Mutating a nanobody against a Bacillus NUDIX hydrolase

The target, a NUDIX hydrolase from an unclassified Bacillus: MNNSIVLVVSVSIIRDEKILMIEENRPFAINKWNFPSGRIEKNEKIIVAAIREVKEETGLDVTLNHTTGVYNFTSDSNDQVILFHFIGEITDAEVNLGEEEIIDFKWINSAAILAMSDETLRNAKVIKQITNNILHKNFFSTAIFNKELLLH

The starting nanobody, numbered sequentially rather than by an antibody scheme: DVQLVESGGGLVQAGGSLRLSCAASGFTLEIFYSYWGRQAPGKGREWVSGIDDDSSSTAYASSVKGRFTISRDNAKNTLYLQMNNLKPEDTALYYCVKIVVETSSSGRDARYYPYWGQGTQVTVSS

The predicted pose of the binder on its target:
Amino acid sequence: MNNSIVLVVSVSIIRDEKILMIEENRPFAINKWNFPSGRIEKNEKIIVAAIREVKEETGLDVTLNHTTGVYNFTSDSNDQVILFHFIGEITDAEVNLGEEEIIDFKWINSAAILAMSDETLRNAKVIKQITNNILHKNFFSTAIFNKELLLH
Amino acid sequence: DVQLVESGGGLVQAGGSLRLSCAASGFTLEIFYSYWGRQAPGKGREWVSGIDDDSSSTAYASSVKGRFTISRDNAKNTLYLQMNNLKPEDTALYYCVKIVVETSSSGRDARYYPYWGQGTQVTVSS
């Protein structure tokens, strides 16, 4: 309870210069758009968490090929979040929303995301910061993630 | 060709046990991680249990911890899931996943790919 920092992965899946967004219906995120994302579980590898969250939320099997880096921000729910963001491409084309709280999806280009009103986005500032990095192709290799030395 | 073939599913009464197997063949890239997932009727896909390829470190979803055990036999290229004290809510299609890593010749680029099988059905009657 006294740990106020939340560790999160997020994936922007890019196809034909459009980015997949999902619409959430959760506390602090009612009818808000986000990238596929979720918490890293205890003893879970960062890369595994990213692939798992995409699969759980969208049904997509994602190939992770880049990172735009790490984001440190205060969330809409007033938590400090450390977010590891990845660029992915898909191995199939069909989104299959897999969680009750994920109610819609769309493919949308970077400029359109930047033009969305902040109130329609979950954690709008970080979403737009990420989107700017994608627009400017500020991509780094996933090889920056060293072999994880987790204990069970 | 890369293949993952699951087996060992079936119909079992609550409180019973099953052992799932996932036979792997055809992998030429380094396997980074292996795990079992499941998809219950009308629900999203759930991660169940994973095992590191290099350290044998294991992890479990809270809903199955203490009841399920993941293991592997490297000589047979086979991943296992021992499922004990099964409950009706464990009813699902169970599939194994292997995440491979492809590293560039320079070592400066890496890409992570999941491969999965078709799954094996587990049905737990009350």

However plausible they look, all structures and binding effects here are computed, not measured.

1. Q: Do Phe32Gln, Gly107Tyr and Tyr113Trp together favour or disfavour binding? A: They are predicted to disfavour it. In the starting binder, Phe32 of CDR1 rests against the target's Lys45, Ile47 and Val48. In CDR3, Gly107 grazes target Ala143 and Tyr113 lies against target Thr63. The candidate yields no reliable pose, so its contacts cannot be read and no single mutation can be blamed. The starting design remains the current lead.

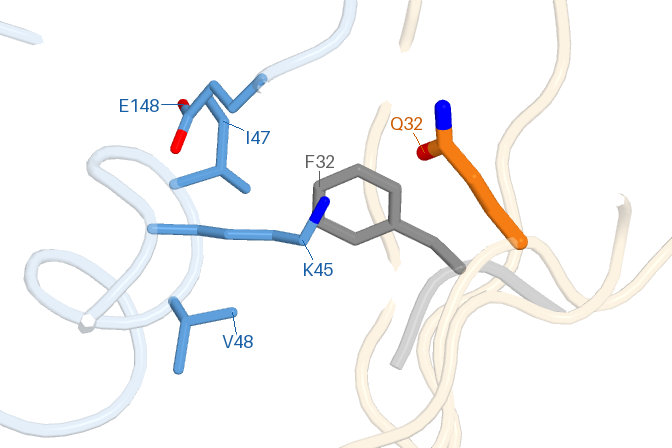
Phe32Gln beside target Lys45, Ile47, Val48 and Glu148, with the old side chain gray, the new one orange and target residues blue. Throughout, dashed lines are the polar contacts of just the one model drawn; some don't hold up in repeat predictions, and the text doesn't count them.

2. Q: Is this binder improved by Arg111Trp? A: It appears not; predicted binding hardly changes. The CDR3 arginine lies along target strand residues Thr63 and Asn65 and forms a salt bridge with target Glu89. Tryptophan keeps only the Asn65 contact, while packing against target Lys55 passes from binder Arg45 to Trp47. The salt bridge therefore seems dispensable. The mutation is not kept.

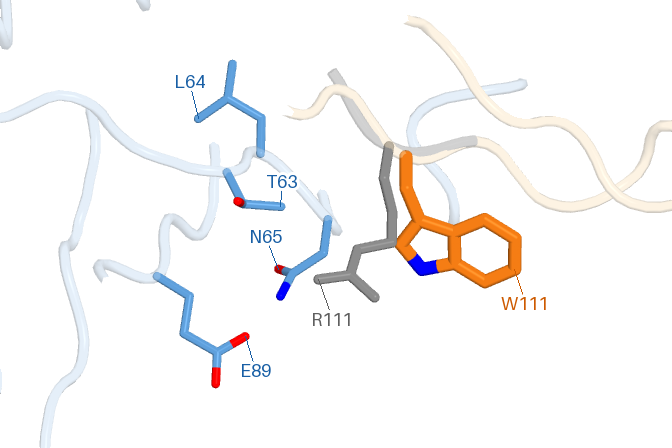
Arg111Trp with target Thr63, Leu64, Asn65 and Glu89.

3. Q: True or false: Asp109Glu strengthens binding to the target? A: True, the prediction improves. This CDR3 residue keeps its negative charge and lengthens by a methylene group. Aspartate and glutamate both merely brush the target's Ser141 and Ala143, so the contacts do not explain the gain. This candidate becomes the current lead.

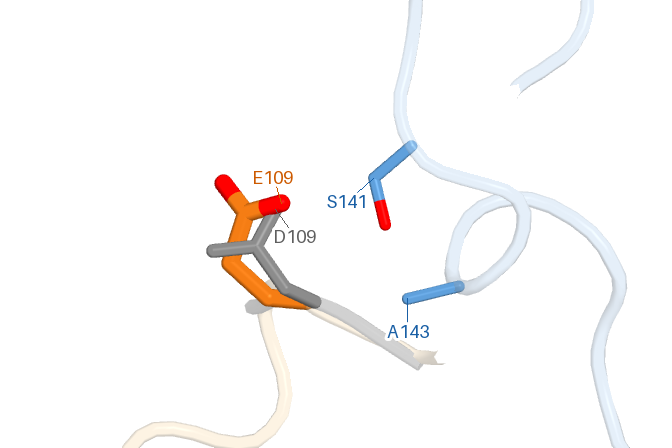
Asp109Glu with target Ser141 and Ala143.

4. Q: Would Asp52Trp help or hurt the interaction? A: It is predicted to hurt, and badly. In the current lead, this CDR2 aspartate sits against the target's Lys45. With tryptophan, no trustworthy pose emerges. A small acidic group is a natural neighbour for lysine, and a bulky, uncharged ring probably fits poorly in its place. Asp52 stays.

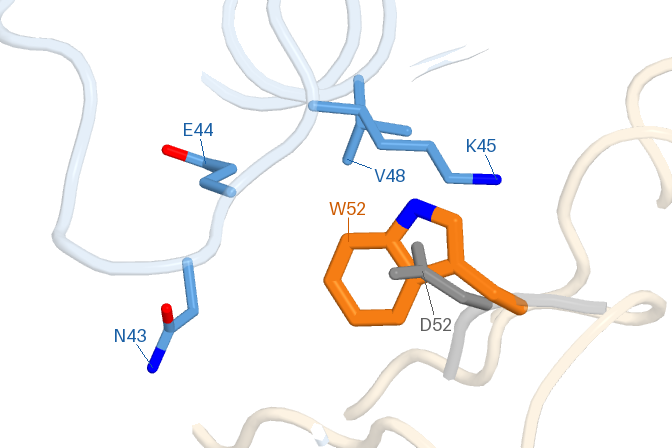
Asp52Trp with target Asn43, Glu44, Lys45 and Val48.

5. Q: Where does a candidate with Arg111Tyr, Tyr112Ile and Tyr113Lys stand relative to the current lead? A: Behind it in predicted binding. Binder position 111 keeps its contact with target Asn65 but loses Thr63, which the new Lys113 still touches. Binder Ile112 retains the packing on target Ile47 and the backbone hydrogen bond to Leu64, and adds packing on Leu64, but no longer reaches Thr142. Losing the tyrosine's reach may matter, though three simultaneous mutations leave the cause open. None is kept.

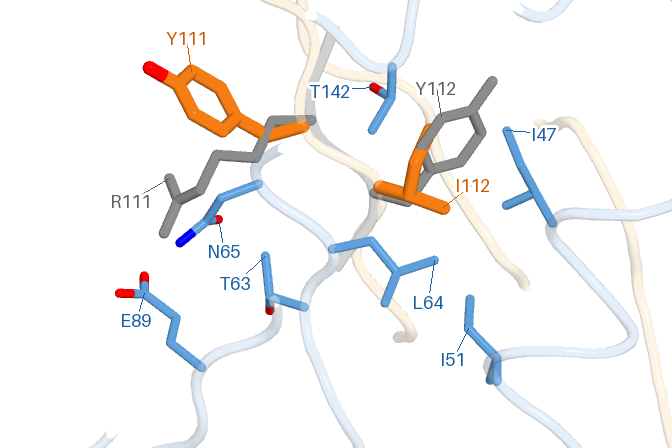
Tyr112Ile and Arg111Tyr with target Ile47, Thr63, Leu64, Asn65 and Thr142.

6. Q: Does Ser55Thr favour or disfavour binding? A: The prediction says it favours binding. The CDR2 serine only skims His152, the target's last residue, whereas threonine packs against it. Salt bridges also appear between binder Asp52 and target Lys45, and between binder Arg45 and target Asp92. The added methyl group may help seat the loop against the target's tail. Thr55 joins the current lead.

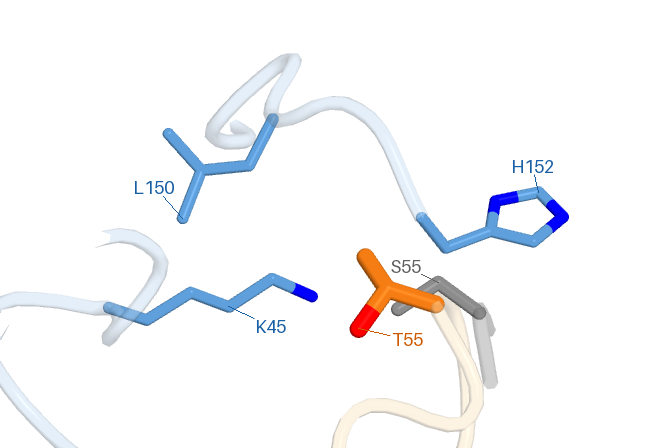
Ser55Thr with target Lys45, Leu150 and His152.

7. Q: Does Phe32Asp improve this binder? A: It appears not; predicted binding worsens sharply. Aspartate trades the ring's packing on target Lys45, Ile47 and Val48 for a salt bridge with Lys45, and the pose shifts. Binder Asp54 gains a salt bridge with target Lys147, but binder Tyr35 loses its packing on target Lys55 and its hydrogen bond to Asp61. A charge beside the nonpolar Ile47 and Val48 probably costs more than the new ion pairs repay. The mutation is discarded.

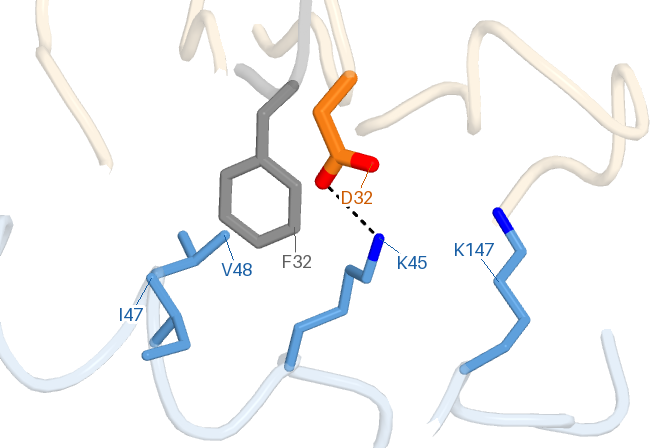
Phe32Asp with target Lys45, Ile47, Val48 and Lys147.

8. Q: True or false: Ser57Val strengthens binding? A: True, modelled binding improves. Serine at this CDR2 position hardly meets the target's loop residue Asn43, while valine settles against it. The branched side chain plausibly fills a small gap, and the gain comes despite binder Arg45 losing its salt bridge with target Asp92. Val57 is carried forward.

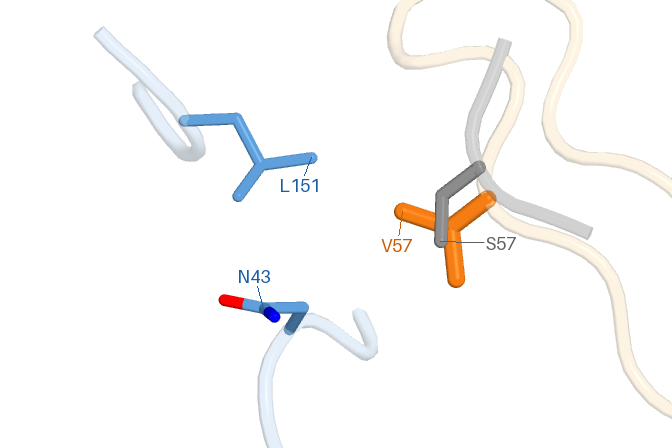
Ser57Val with target Asn43 and Leu151.

9. Q: Would Tyr113Ile help or hurt? A: Neither, really, as predicted. Isoleucine keeps only a glancing contact with target Thr63, where tyrosine packed. Binder Arg111 also leaves Thr63, but binder Pro114 gains packing on both Thr63 and Val62 of the target. The proline may compensate, and an aromatic ring seems unnecessary at position 113. The current lead is unchanged.

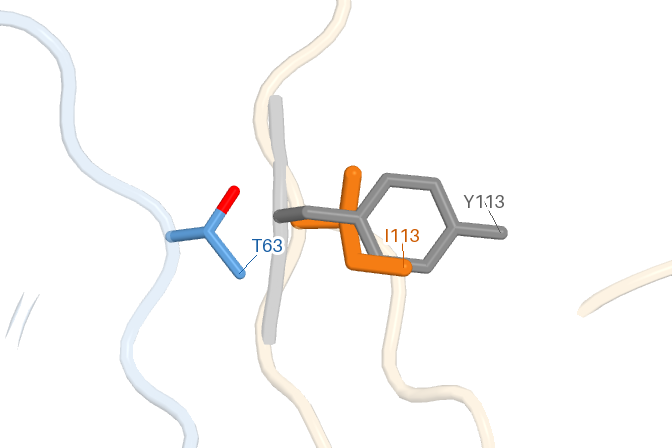
Tyr113Ile with target Thr63.

10. Q: How does the Tyr33Val candidate compare with the current lead? A: It is predicted to fall far behind. The CDR1 tyrosine covers Val48 on the target's helix, while valine contacts target Lys45 instead, in a shifted pose. Binder Phe32 also loses Val48, and binder Tyr35 moves onto it, abandoning target Lys55 and Asp61. The large ring probably helps hold the binder in register along this helix. Tyr33 is retained.

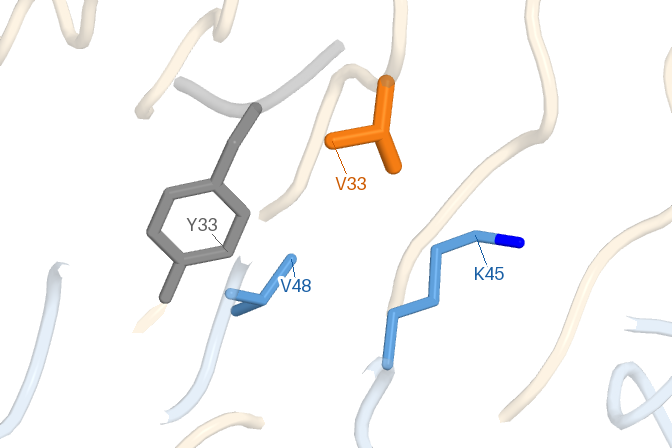
Tyr33Val with target Lys45 and Val48.

11. Q: Does Ala110Phe favour or disfavour binding? A: It strongly disfavours predicted binding. This CDR3 alanine nestles against target Ala143 and makes backbone hydrogen bonds to Ser141 and Thr142. Phenylalanine keeps the Ala143 and Thr142 contacts but loses the bond to Ser141, and binder Tyr112 comes off Thr142. A salt bridge from binder Arg111 to target Glu89 does not rescue it. The ring is likely too bulky for such a close backbone approach, and Ala110 stays.

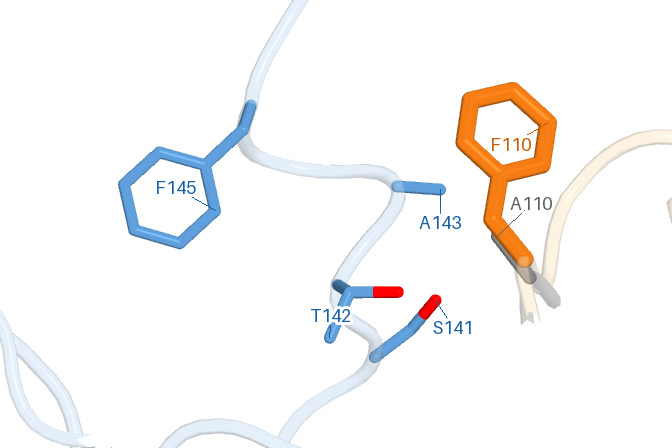
Ala110Phe with target Ser141, Thr142, Ala143 and Phe145.

12. Q: Is this binder improved by Arg108Tyr? A: It appears not; computed binding worsens. Both residues at this CDR3 position make a backbone hydrogen bond to target Ser141, so the contacts offer no explanation. Arginine's charge or flexibility might contribute, but that is conjecture. The current lead keeps Arg108.

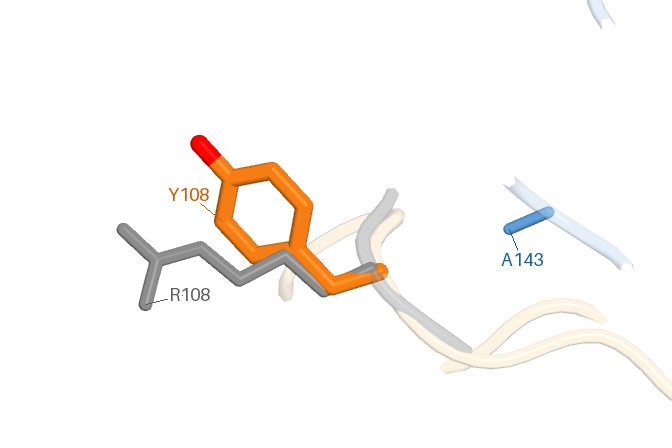
Arg108Tyr with target Ala143.

13. Q: True or false: Asp52Trp strengthens binding now that the current lead carries Thr55 and Val57? A: False; predicted binding again gets much weaker. Tryptophan spreads over target Asn43, Lys45 and Leu150, but gives up aspartate's salt bridge with Lys45. The pose shifts, binder Tyr35 leaves target Lys55 and Asp61, and binder Arg45 loses its salt bridge with Asp61. Extra local packing seems a poor exchange for displacing the rest of the interface. The mutation is dropped.

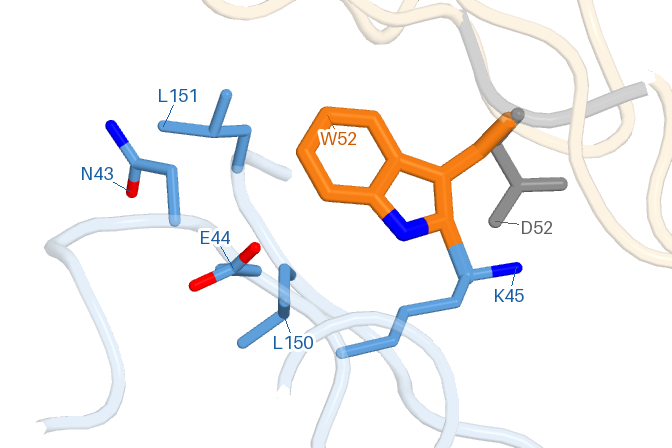
Asp52Trp with target Asn43, Lys45 and Leu150, the old binder overlaid on the new pose.

14. Q: Would Asp54Gln, Arg111Thr and Tyr112Glu together help or hurt? A: They are expected to hurt greatly. In the current lead, Asp54 of CDR2 pairs with target Lys45, Arg111 touches target Thr63, and Tyr112 packs against target Ile47 and Thr142. The candidate has no dependable pose. Removing an ion pair and bringing a charge near Ile47 are both plausible causes, but they cannot be separated here. None of the mutations is kept.

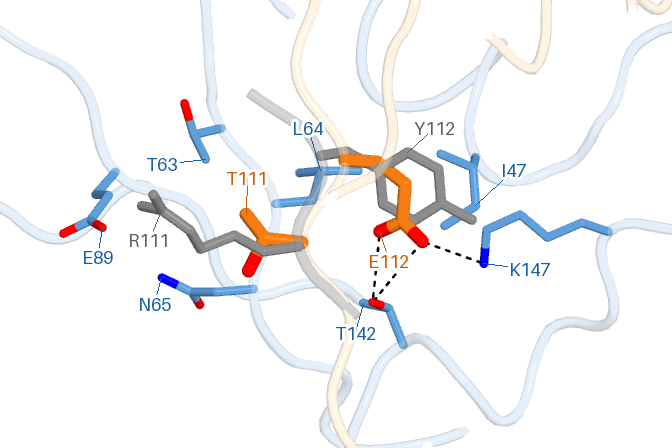
Tyr112Glu and Arg111Thr with target Ile47, Thr63, Leu64, Asn65 and Thr142.

15. Q: Where does a candidate with Phe32Ala, Arg111Trp and Tyr113Ser stand relative to the current lead? A: Ahead of it in predicted binding. Binder Ala32 only grazes target Val48, Ser113 only grazes target Thr63, and Trp111 packs on target Asn65 in place of Thr63. Elsewhere, binder Thr55 gains target Leu151, Tyr112 gains Leu64 and Pro114 gains Val62, while Val57 loses Asn43. Smaller side chains may let their neighbours settle closer, but no one mutation can take the credit; Arg111Trp alone made little difference earlier. The tolerance of alanine also suggests that Phe32Asp suffered from its charge more than from the missing ring. All three are kept.

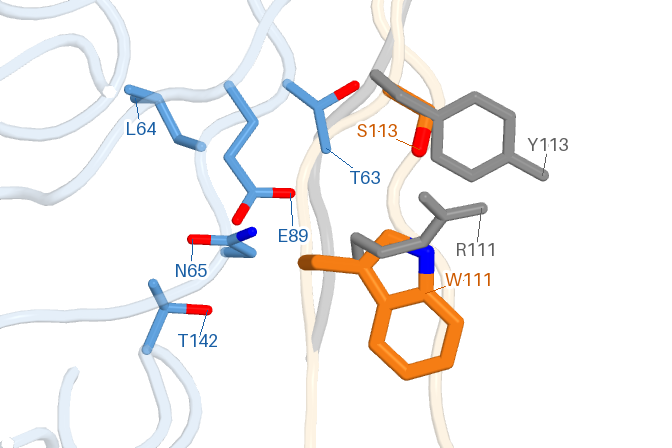
Arg111Trp and Tyr113Ser with target Thr63, Leu64 and Asn65.

The best design overall carries Phe32Ala, Ser55Thr, Ser57Val, Asp109Glu, Arg111Trp and Tyr113Ser. It has a confidently modelled interface and is predicted to bind far better than the starting nanobody.

Its sequence: DVQLVESGGGLVQAGGSLRLSCAASGFTLEIAYSYWGRQAPGKGREWVSGIDDDTSVTAYASSVKGRFTISRDNAKNTLYLQMNNLKPEDTALYYCVKIVVETSSSGREAWYSPYWGQGTQVTVSS

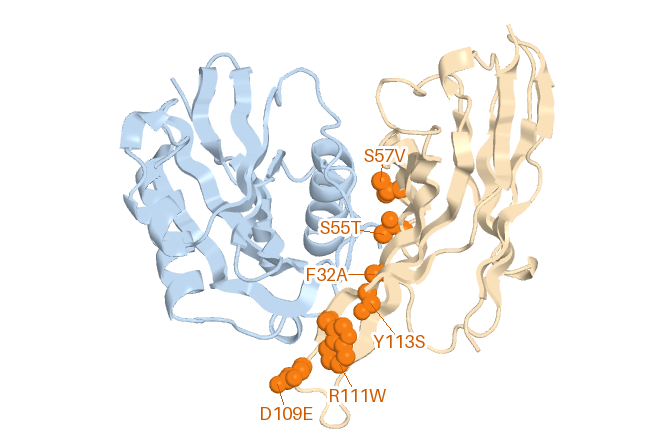
The final complex, with the target pale blue, the binder pale orange and side chains that differ from the start as orange spheres.

What does this target want from a binder? Along its helix, the predictions favour a large ring at binder position 33 over target Val48. Binder Ile99 covers target Ile51, and Tyr35, Arg45 and Tyr95 make polar contacts with target Asp61, though these positions were not varied. Near target Lys45, they favour acidic partners, Asp52 most clearly and probably Asp54, with modest branched side chains at binder positions 55 and 57.

In CDR3, the predictions favour Arg108, Glu109 and a small Ala110 beside target residues 141 to 143. Binder Tyr112, which spans target Ile47, Leu64 and Thr142, looks worth keeping, although it was never changed alone. Positions 111 and 113 are more forgiving, and position 32 accepts alanine in the final combination.

The predictions argue against bulky rings at binder positions 52 and 110, shrinking Tyr33, and placing negative charge beside target Ile47 and Val48. New salt bridges or extra packing did not pay when they came with a shifted pose that pulled binder Tyr35 away from target Lys55 and Asp61.